# Nanobody mutations at the interface with a DUF1893 protein

Target, a DUF1893 domain-containing protein from Borreliaceae: MISGLNPTLRLFKDHKILYSNMERGLKPLLEVDNFINKYIQNKEGLEIYDKVVGKAAAVIIYNIGLQNVQAGVVSQPAKDFLESRGIKVAYKKLVEKINDRAESLIESLENPEEVYKYMIKRGIIVNNL

Starting nanobody (VHH): EVQLVESGGGVVQPGGSLRLSCAASGFTISDATMYWYRQAAGIERELIASIHSVGFTKYVDSVKGRFTISRDNSENTMYLQMNSLRAEDTGLYYCAALILTSPSPFGPDFKGYWGQGTLVTVSS

The two are predicted to dock like this:
């Protein structure tokens, strides 16, 4: 029914879809952070859906300051990280591990700032702070 | 009932311009993400532009600077202004909408809708 309308990332509030992105990987999360900073004046009630949430995605979501996360698939390390920071996670499927380019090393890191530094160092994301 | 009706397609020479319209009914377009897709013969539909509820827009590189997506919320209508048209822009142009229907404890419920398409032909 909707083969071309399945965004990997969706930001929504009050029955409105505020932002969506079709691209895979972590770039949509960085873009939505910029979008929120530019267009959203109050983060309360914001929810994010991401098709696949590994620990890299979870750390970015935490740094954005969102409190409600919905996932198609979430990894155990991502779920544990988010819940330990008081972020609610709903999901369709929980897996032990995401097979992602950088996830193996990132899953072992405890400190969100170390995860962010690693992603910048490897060119997975760019430093926009 | 949700409906999307495209109009404004036609035949135009290279370098010319066209303006497509997408009239929406059954929902408020400012509550949805609205999209333009195009499909050339034998190829999968390609997302070319989107406009989000707060007016944020995105374009694929091949149309950036030539196409402008916009909307008129009072008319519940989205537009695509296409300038500097090229032969490779020929195709069937679709508007589409993604609408949040109902949240649930385990995930949102989203529905996507498509128009029937309007044909754009760029030829001499």
């Amino acid at each position: 029914m909707i083969s071309g309308l399945n965004p990997t990332l969706r930001l929504f509030k009050d029955h409105k879809i505020l932002y969506s992105n079709m691209e895979r990987g972590l770039k949509p999360l960085l873009e939505v952070d910029n979008f929120i900073n530019k267009y959203i004046q109050n983060k309360e009630g914001l929810e994010i859906y991401d098709k696949v949430v590994g620990k890299a995605a979870a750390v970015i979501i935490y740094n954005i300051g969102l409190q409600n996360v919905q996932a198609g698939v979430v990894s155990q390390p991502a779920k544990d990280f988010l819940e330990s920071r008081g972020i609610k996670v709903a999901y369709k499927k929980l897996v032990e591990k995401i097979n992602d380019r950088a996830e193996s090393l990132i899953e072992s890191l405890e400190n969100p700032e170390e995860v962010y530094k690693y992603m910048i160092k490897r060119g997975i994301i760019v430093n926009n702070l | 009932e949700v409906q999307l009706v495209e109009s404004g397609g036609g035949v135009v020479q290279p370098g010319g311009s066209l303006r497509l319209s997408c009239a929406a009914s059954g929902f408020t377009i400012s509550d949805a993400t609205m999209y333009w897709y195009r499909q050339a013969a034998g190829i999968e539909r390609e997302l070319i532009a989107s406009i989000h509820s707060v007016g944020f827009t995105k374009y694929v590189d091949s149309v950036k600077g030539r196409f402008t997506i916009s909307r008129d919320n009072s008319e519940n209508t989205m537009y695509l202004q296409m300038n500097s048209l090229r032969a490779e822009d020929t195709g069937l142009y679709y508007c589409a909408a993604l609408i949040l229907t109902s949240p649930s404890p385990f995930g949102p419920d989203f529905k996507g809708y498509w128009g029937q398409g309007t044909l754009v032909t760029v030829s001499s």

The site centred on the target's strand residues Lys16 to Asn21. The binder's CDR2 reached the helical target residues Glu31, Phe35 and Tyr39, while CDR3 covered target Arg10, Phe12 and His15. Numbering is sequential along each chain, not by an antibody scheme.

All structures and outcomes here were computed, not measured. Each mutant was compared with its parent, the best design up to that point, and mutated positions always belong to the binder.

## The helix face and the Phe12 patch

With D31Y, F56M and L100Y engineered in, the nanobody was predicted to be a looser partner. The parent's Asp31 had paired with target Lys16, and its Phe56 and Leu100 had lain against aromatic patches. The mutant could not be placed reliably, leaving the cause unclear.

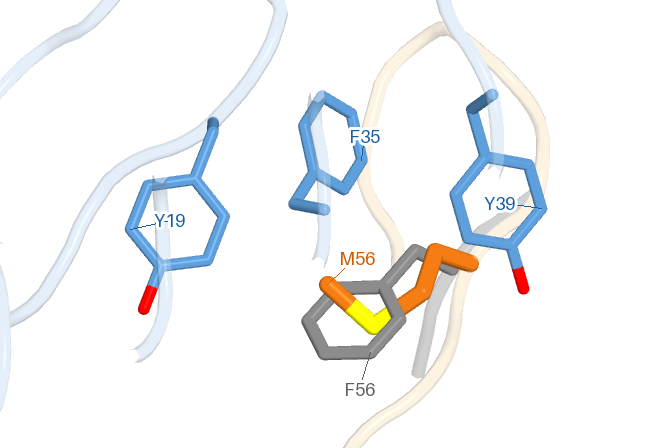
F56M beside target Tyr19, Phe35 and Tyr39, with the old side chain gray, the new one orange and target residues blue. Here and below, any dashes link polar atoms that lie close in one sampled model; the text goes by what most predictions agree on, which may be fewer bonds.

K58A and F110Y left the nanobody a stronger predicted binder, and it became the parent. Position 58 gave up its salt bridge to target Glu31. Tyr110 kept target Arg10 but traded Phe12 and Ile17 for Pro7. New framework contacts with target Ser3 and Gly4 may have offset the losses.

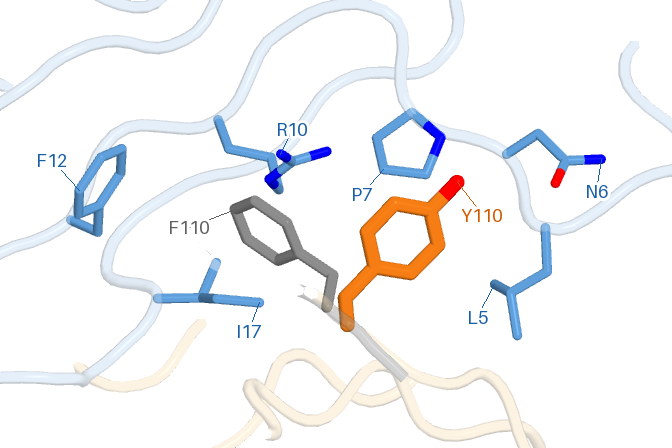
F110Y among target Pro7, Arg10, Phe12 and Ile17.

Assessed together, F56Y and I99R fell far below the parent in predicted binding. Phe56 had rested on target Tyr19, Phe35 and Tyr39, while Ile99 only grazed target Ile17. No dependable structure emerged to explain the drop.

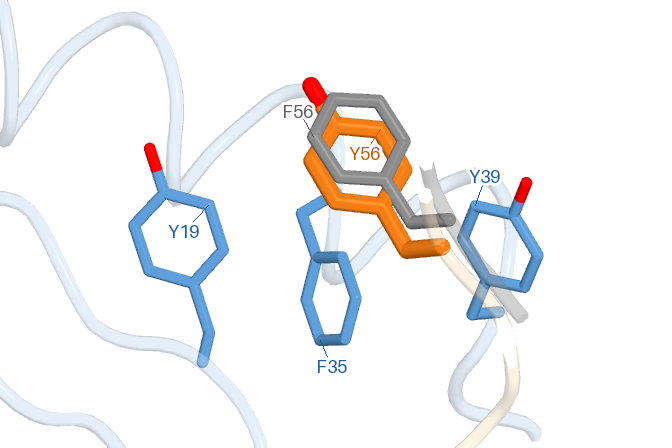
F56Y beside target Tyr19, Phe35 and Tyr39.

What F56Y, P108Y and Y110F did was reduce predicted binding. Pro108 had touched target Phe12 and hydrogen-bonded through its backbone to target Arg10. The mutant's placement was too uncertain to show what replaced these contacts.

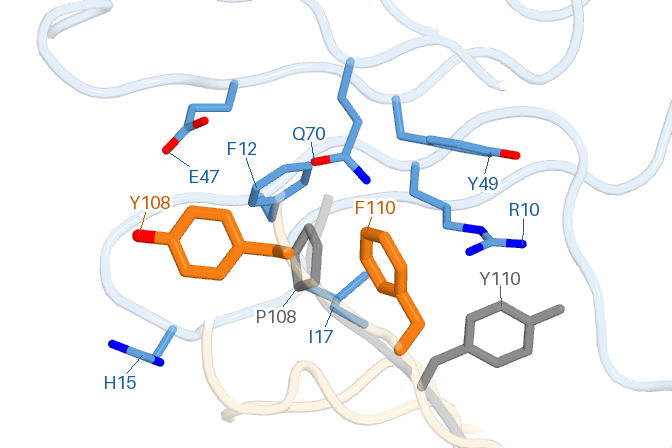
Y110F and P108Y near target Arg10, Phe12 and His15.

Given T33V, A58K and P108Y, the nanobody was modelled as a far tighter partner, and all three were carried forward. Val33 packed against target Ile17 and Ser20, which threonine had only brushed, and Lys58 recovered the salt bridge to target Glu31. Tyr108 kept proline's contacts and added packing and a hydrogen bond with target His15, as suits a ring bearing a hydroxyl. Any of these could have contributed.

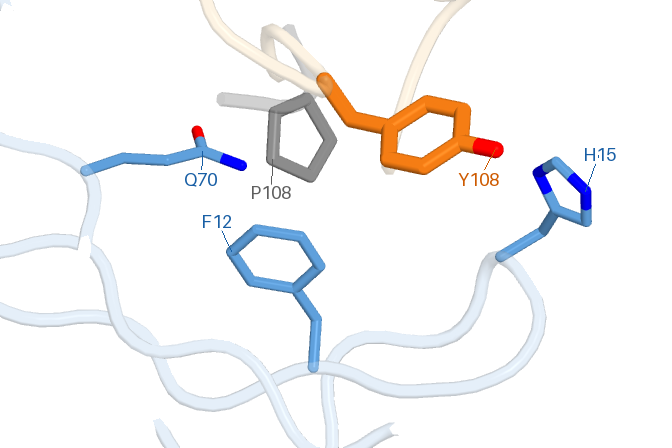
P108Y beside target Phe12, His15 and Gln70.

F56Y, K58L and Y108P left a much weaker binder in the prediction. Tyr56 kept its aromatic neighbours, but Leu58 could not pair with target Glu31, and Pro108 lost target His15. Those losses seemed the likelier cause.

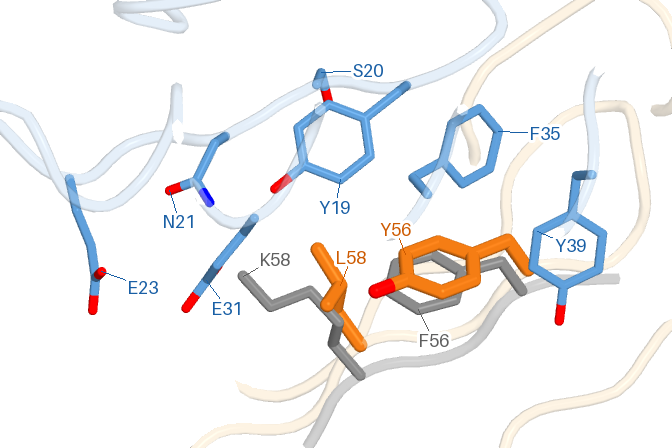
F56Y and K58L near target Tyr19, Glu31, Phe35 and Tyr39.

Assessed again on this newer parent, F56Y and I99R gave about the same predicted binding. Tyr56 held phenylalanine's contacts, and Arg99, like isoleucine, hardly reached target Ile17. The pair's effect apparently depended on the surrounding sequence.

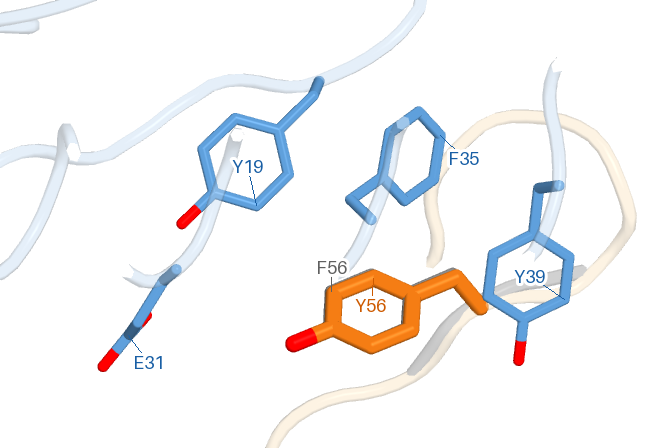
F56Y among target Tyr19, Glu31, Phe35 and Tyr39.

## The strands beneath CDR1 and CDR3

The effect of D31L, F106H and Y108D was to cut predicted binding sharply. Leu31 lost the salt bridge to target Lys16, His106 only skimmed target Ala90 to Lys92 where phenylalanine had packed, and Asp108 left target Phe12 and His15. Both charge pairing and aromatic coverage probably mattered.

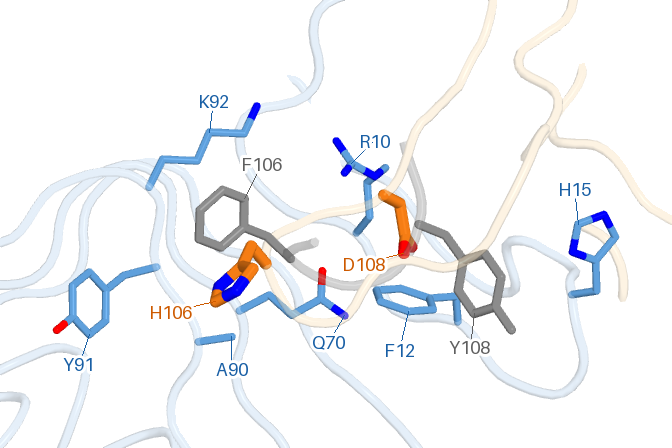
Y108D and F106H near target Phe12, His15, Gln70 and Tyr91.

With Y35T, L100V and F106Q built in, the nanobody was expected to be an essentially unchanged partner. Thr35 lost target Leu5, Ser20 and Met22, Val100 lost target Ile17, and Gln106 made only glancing contact. New hydrogen bonds from binder Tyr108 to target His15 and Glu47 may have compensated. The parent was retained.

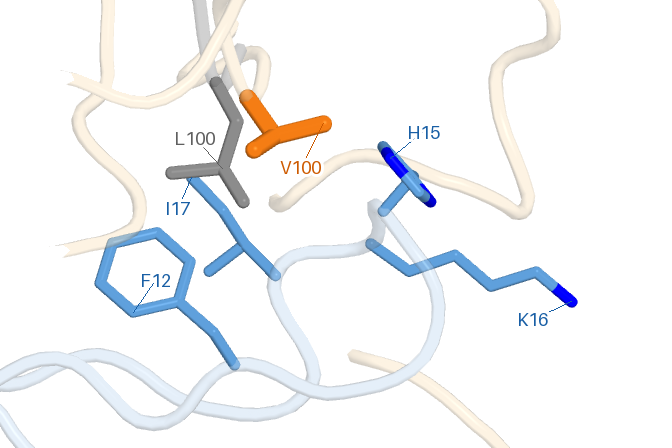
L100V beside target Phe12, His15, Lys16 and Ile17.

F56S, Y108P and Y110F made for a weaker computed binder. The small Ser56 kept only Tyr39 of the target's aromatic cluster, and Pro108 gave up target His15. Phe110 regained target Phe12 and Ile17, seemingly too little to make up for the missing rings.

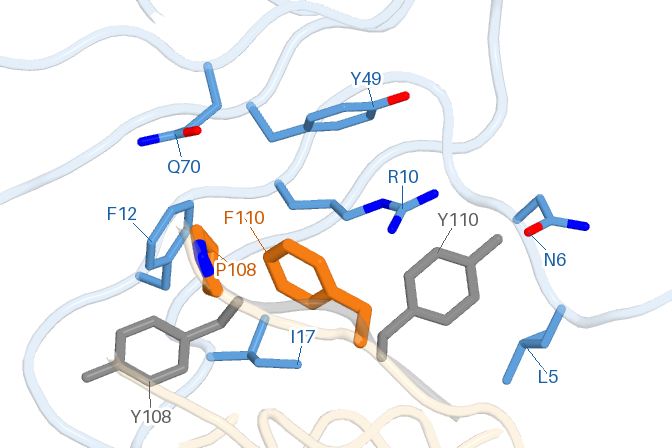
Y110F and Y108P near target Arg10, Phe12, Ile17 and Gln70.

When D31R, A96V and Y110E were assessed, the mutant was predicted to underperform the parent. Val96 stayed on target Leu5, and Glu110 formed a salt bridge with target Arg10. Arg31 bonded to the backbone of target Asp14 but put a like charge beside target Lys16, a plausible cost.

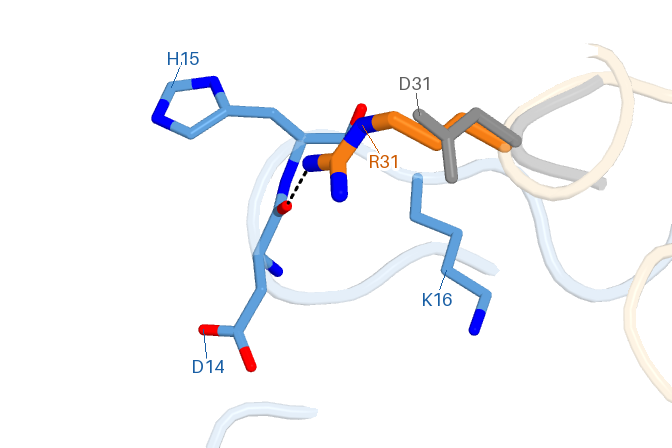
D31R beside target Asp14, His15 and Lys16.

What V33E, F56L and L98F did was greatly reduce predicted binding. No trustworthy arrangement of the complex was found. Val33 had sat against target Ile17 and Ser20, and Leu98 against target Leu5 and Pro7, so a buried charge or crowding was possible.

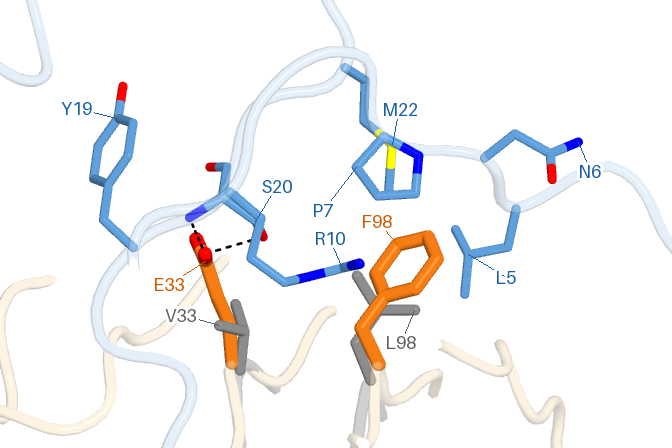
L98F and V33E near target Leu5, Pro7 and Ser20.

## The aromatic surfaces beneath CDR2 and CDR3

Once V54I, I99R and Y110F were introduced, the nanobody was predicted to be a tighter partner and became the parent. Ile54 offered a larger hydrophobic group to the same target residues, Phe35 and Tyr39, while Arg99 stayed peripheral. Phe110 kept target Arg10 and exchanged Pro7 for Phe12, Ile17 and Tyr49, a largely nonpolar setting that may suit a ring without a hydroxyl.

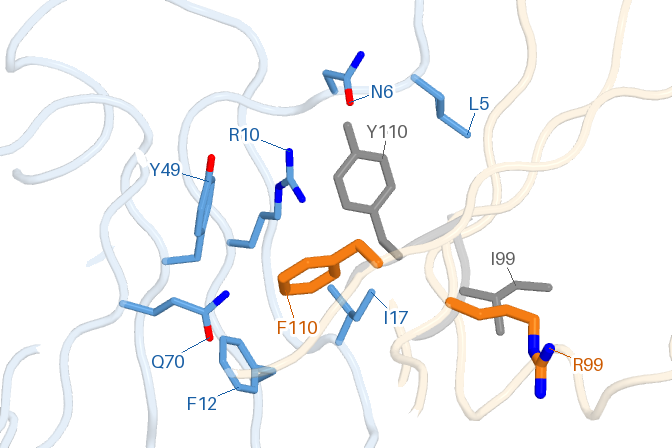
Y110F and I99R with target Arg10, Phe12, Ile17 and Tyr49.

F56A, L100I and Y108N left the modelled binder weaker. Ile100 added target Ile17, but Ala56 lost target Tyr19 and Tyr39, and Asn108 lost target His15 and Glu47. The reduced packing probably outweighed the gain.

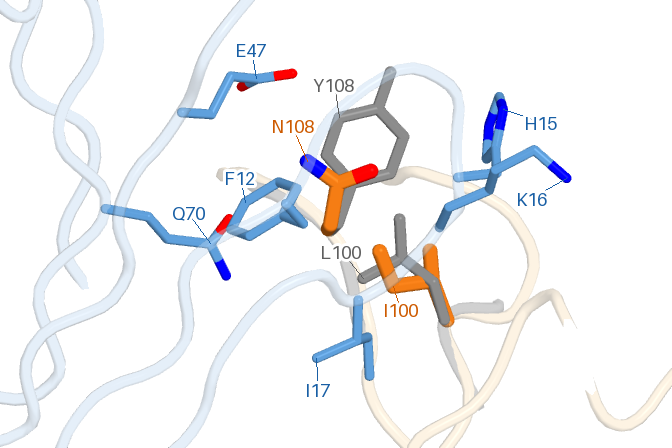
L100I and Y108N near target Phe12, His15, Ile17 and Glu47.

Assessed as a set, L100I, G107A and F110Y were predicted to underperform the parent by a wide margin. Ile100 gained target Lys16 and Ile17, Ala107 remained marginal, and Tyr110 lost target Phe12 and Tyr49. Binder Asp31 and Ser53 also lost their backbone pairing with target Ile17, suggesting a broader shift in fit.

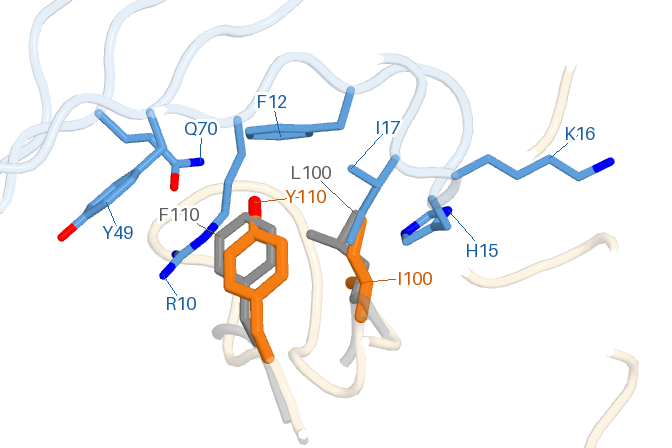
F110Y and L100I near target Arg10, Phe12, Ile17 and Tyr49.

The effect of Y35H and F110W was a steep fall in predicted binding. His35 kept tyrosine's packing but not its hydrogen bond to target Ser20. Trp110 left target Phe12, Ile17 and Tyr49 for Pro7, perhaps being too bulky for that space.

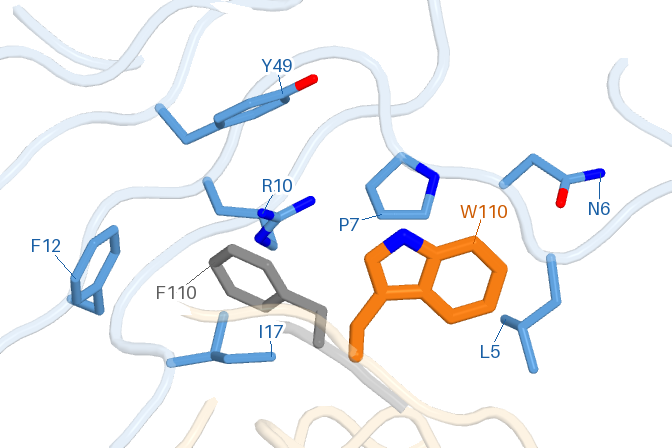
F110W among target Pro7, Arg10, Phe12, Ile17 and Tyr49.

With I54V, F56S and Y108P engineered in, the nanobody was computed to be a far looser partner. Val54 kept its neighbours, but Ser56 lost target Tyr19 and Phe35, and Pro108 lost target His15 and Glu47. The salt bridge from binder Asp31 to target Lys16 also disappeared, possibly compounding the damage.

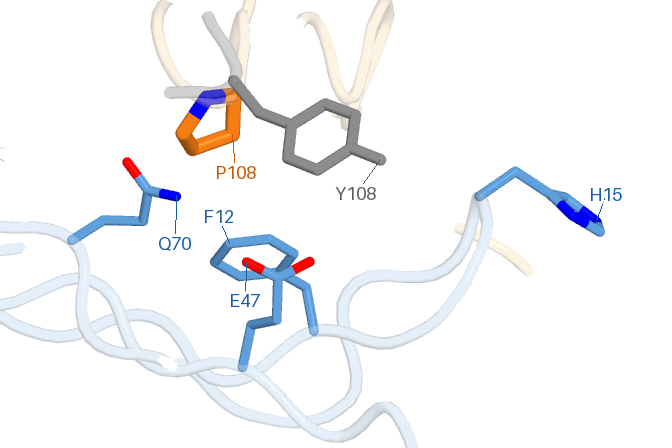
Y108P beside target Phe12, His15, Glu47 and Gln70.

## The whole interface

The best design was the V54I, I99R and Y110F mutant, which had a confidently modelled interface and far better predicted binding than the start. Its net mutations were T33V, V54I, I99R and P108Y, since positions 58 and 110 had reverted.

Final sequence: EVQLVESGGGVVQPGGSLRLSCAASGFTISDAVMYWYRQAAGIERELIASIHSIGFTKYVDSVKGRFTISRDNSENTMYLQMNSLRAEDTGLYYCAALRLTSPSPFGYDFKGYWGQGTLVTVSS

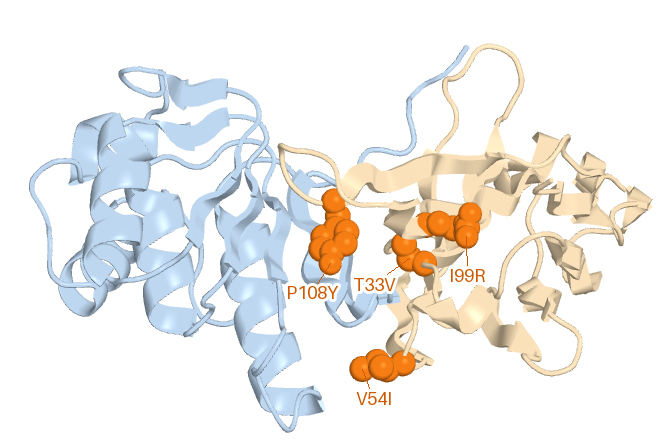
The final complex, with the target pale blue, the binder pale orange and side chains that differ from the start as orange spheres.

Because mutations always came in groups, preferences at single positions were inferences. The predictions favored aromatic binder residues on both flanks: Phe56 against target Tyr19, Phe35 and Tyr39, Tyr108 against target Phe12 and His15, and Phe110 against target Arg10, Phe12, Ile17 and Tyr49, although tyrosine served at 110 in earlier parents. They also favored aliphatic side chains at binder positions 33, 54, 98 and 100, and Asp31 paired with target Lys16 and the Ile17 backbone. Binder Lys58 was retained, though its final contact was the backbone of target Ser20.

The predictions argued against shrinking binder residues 56 or 108, removing the acid at 31, or placing glutamate at 33 or tryptophan at 110, since every mutant with such a change fell below its parent.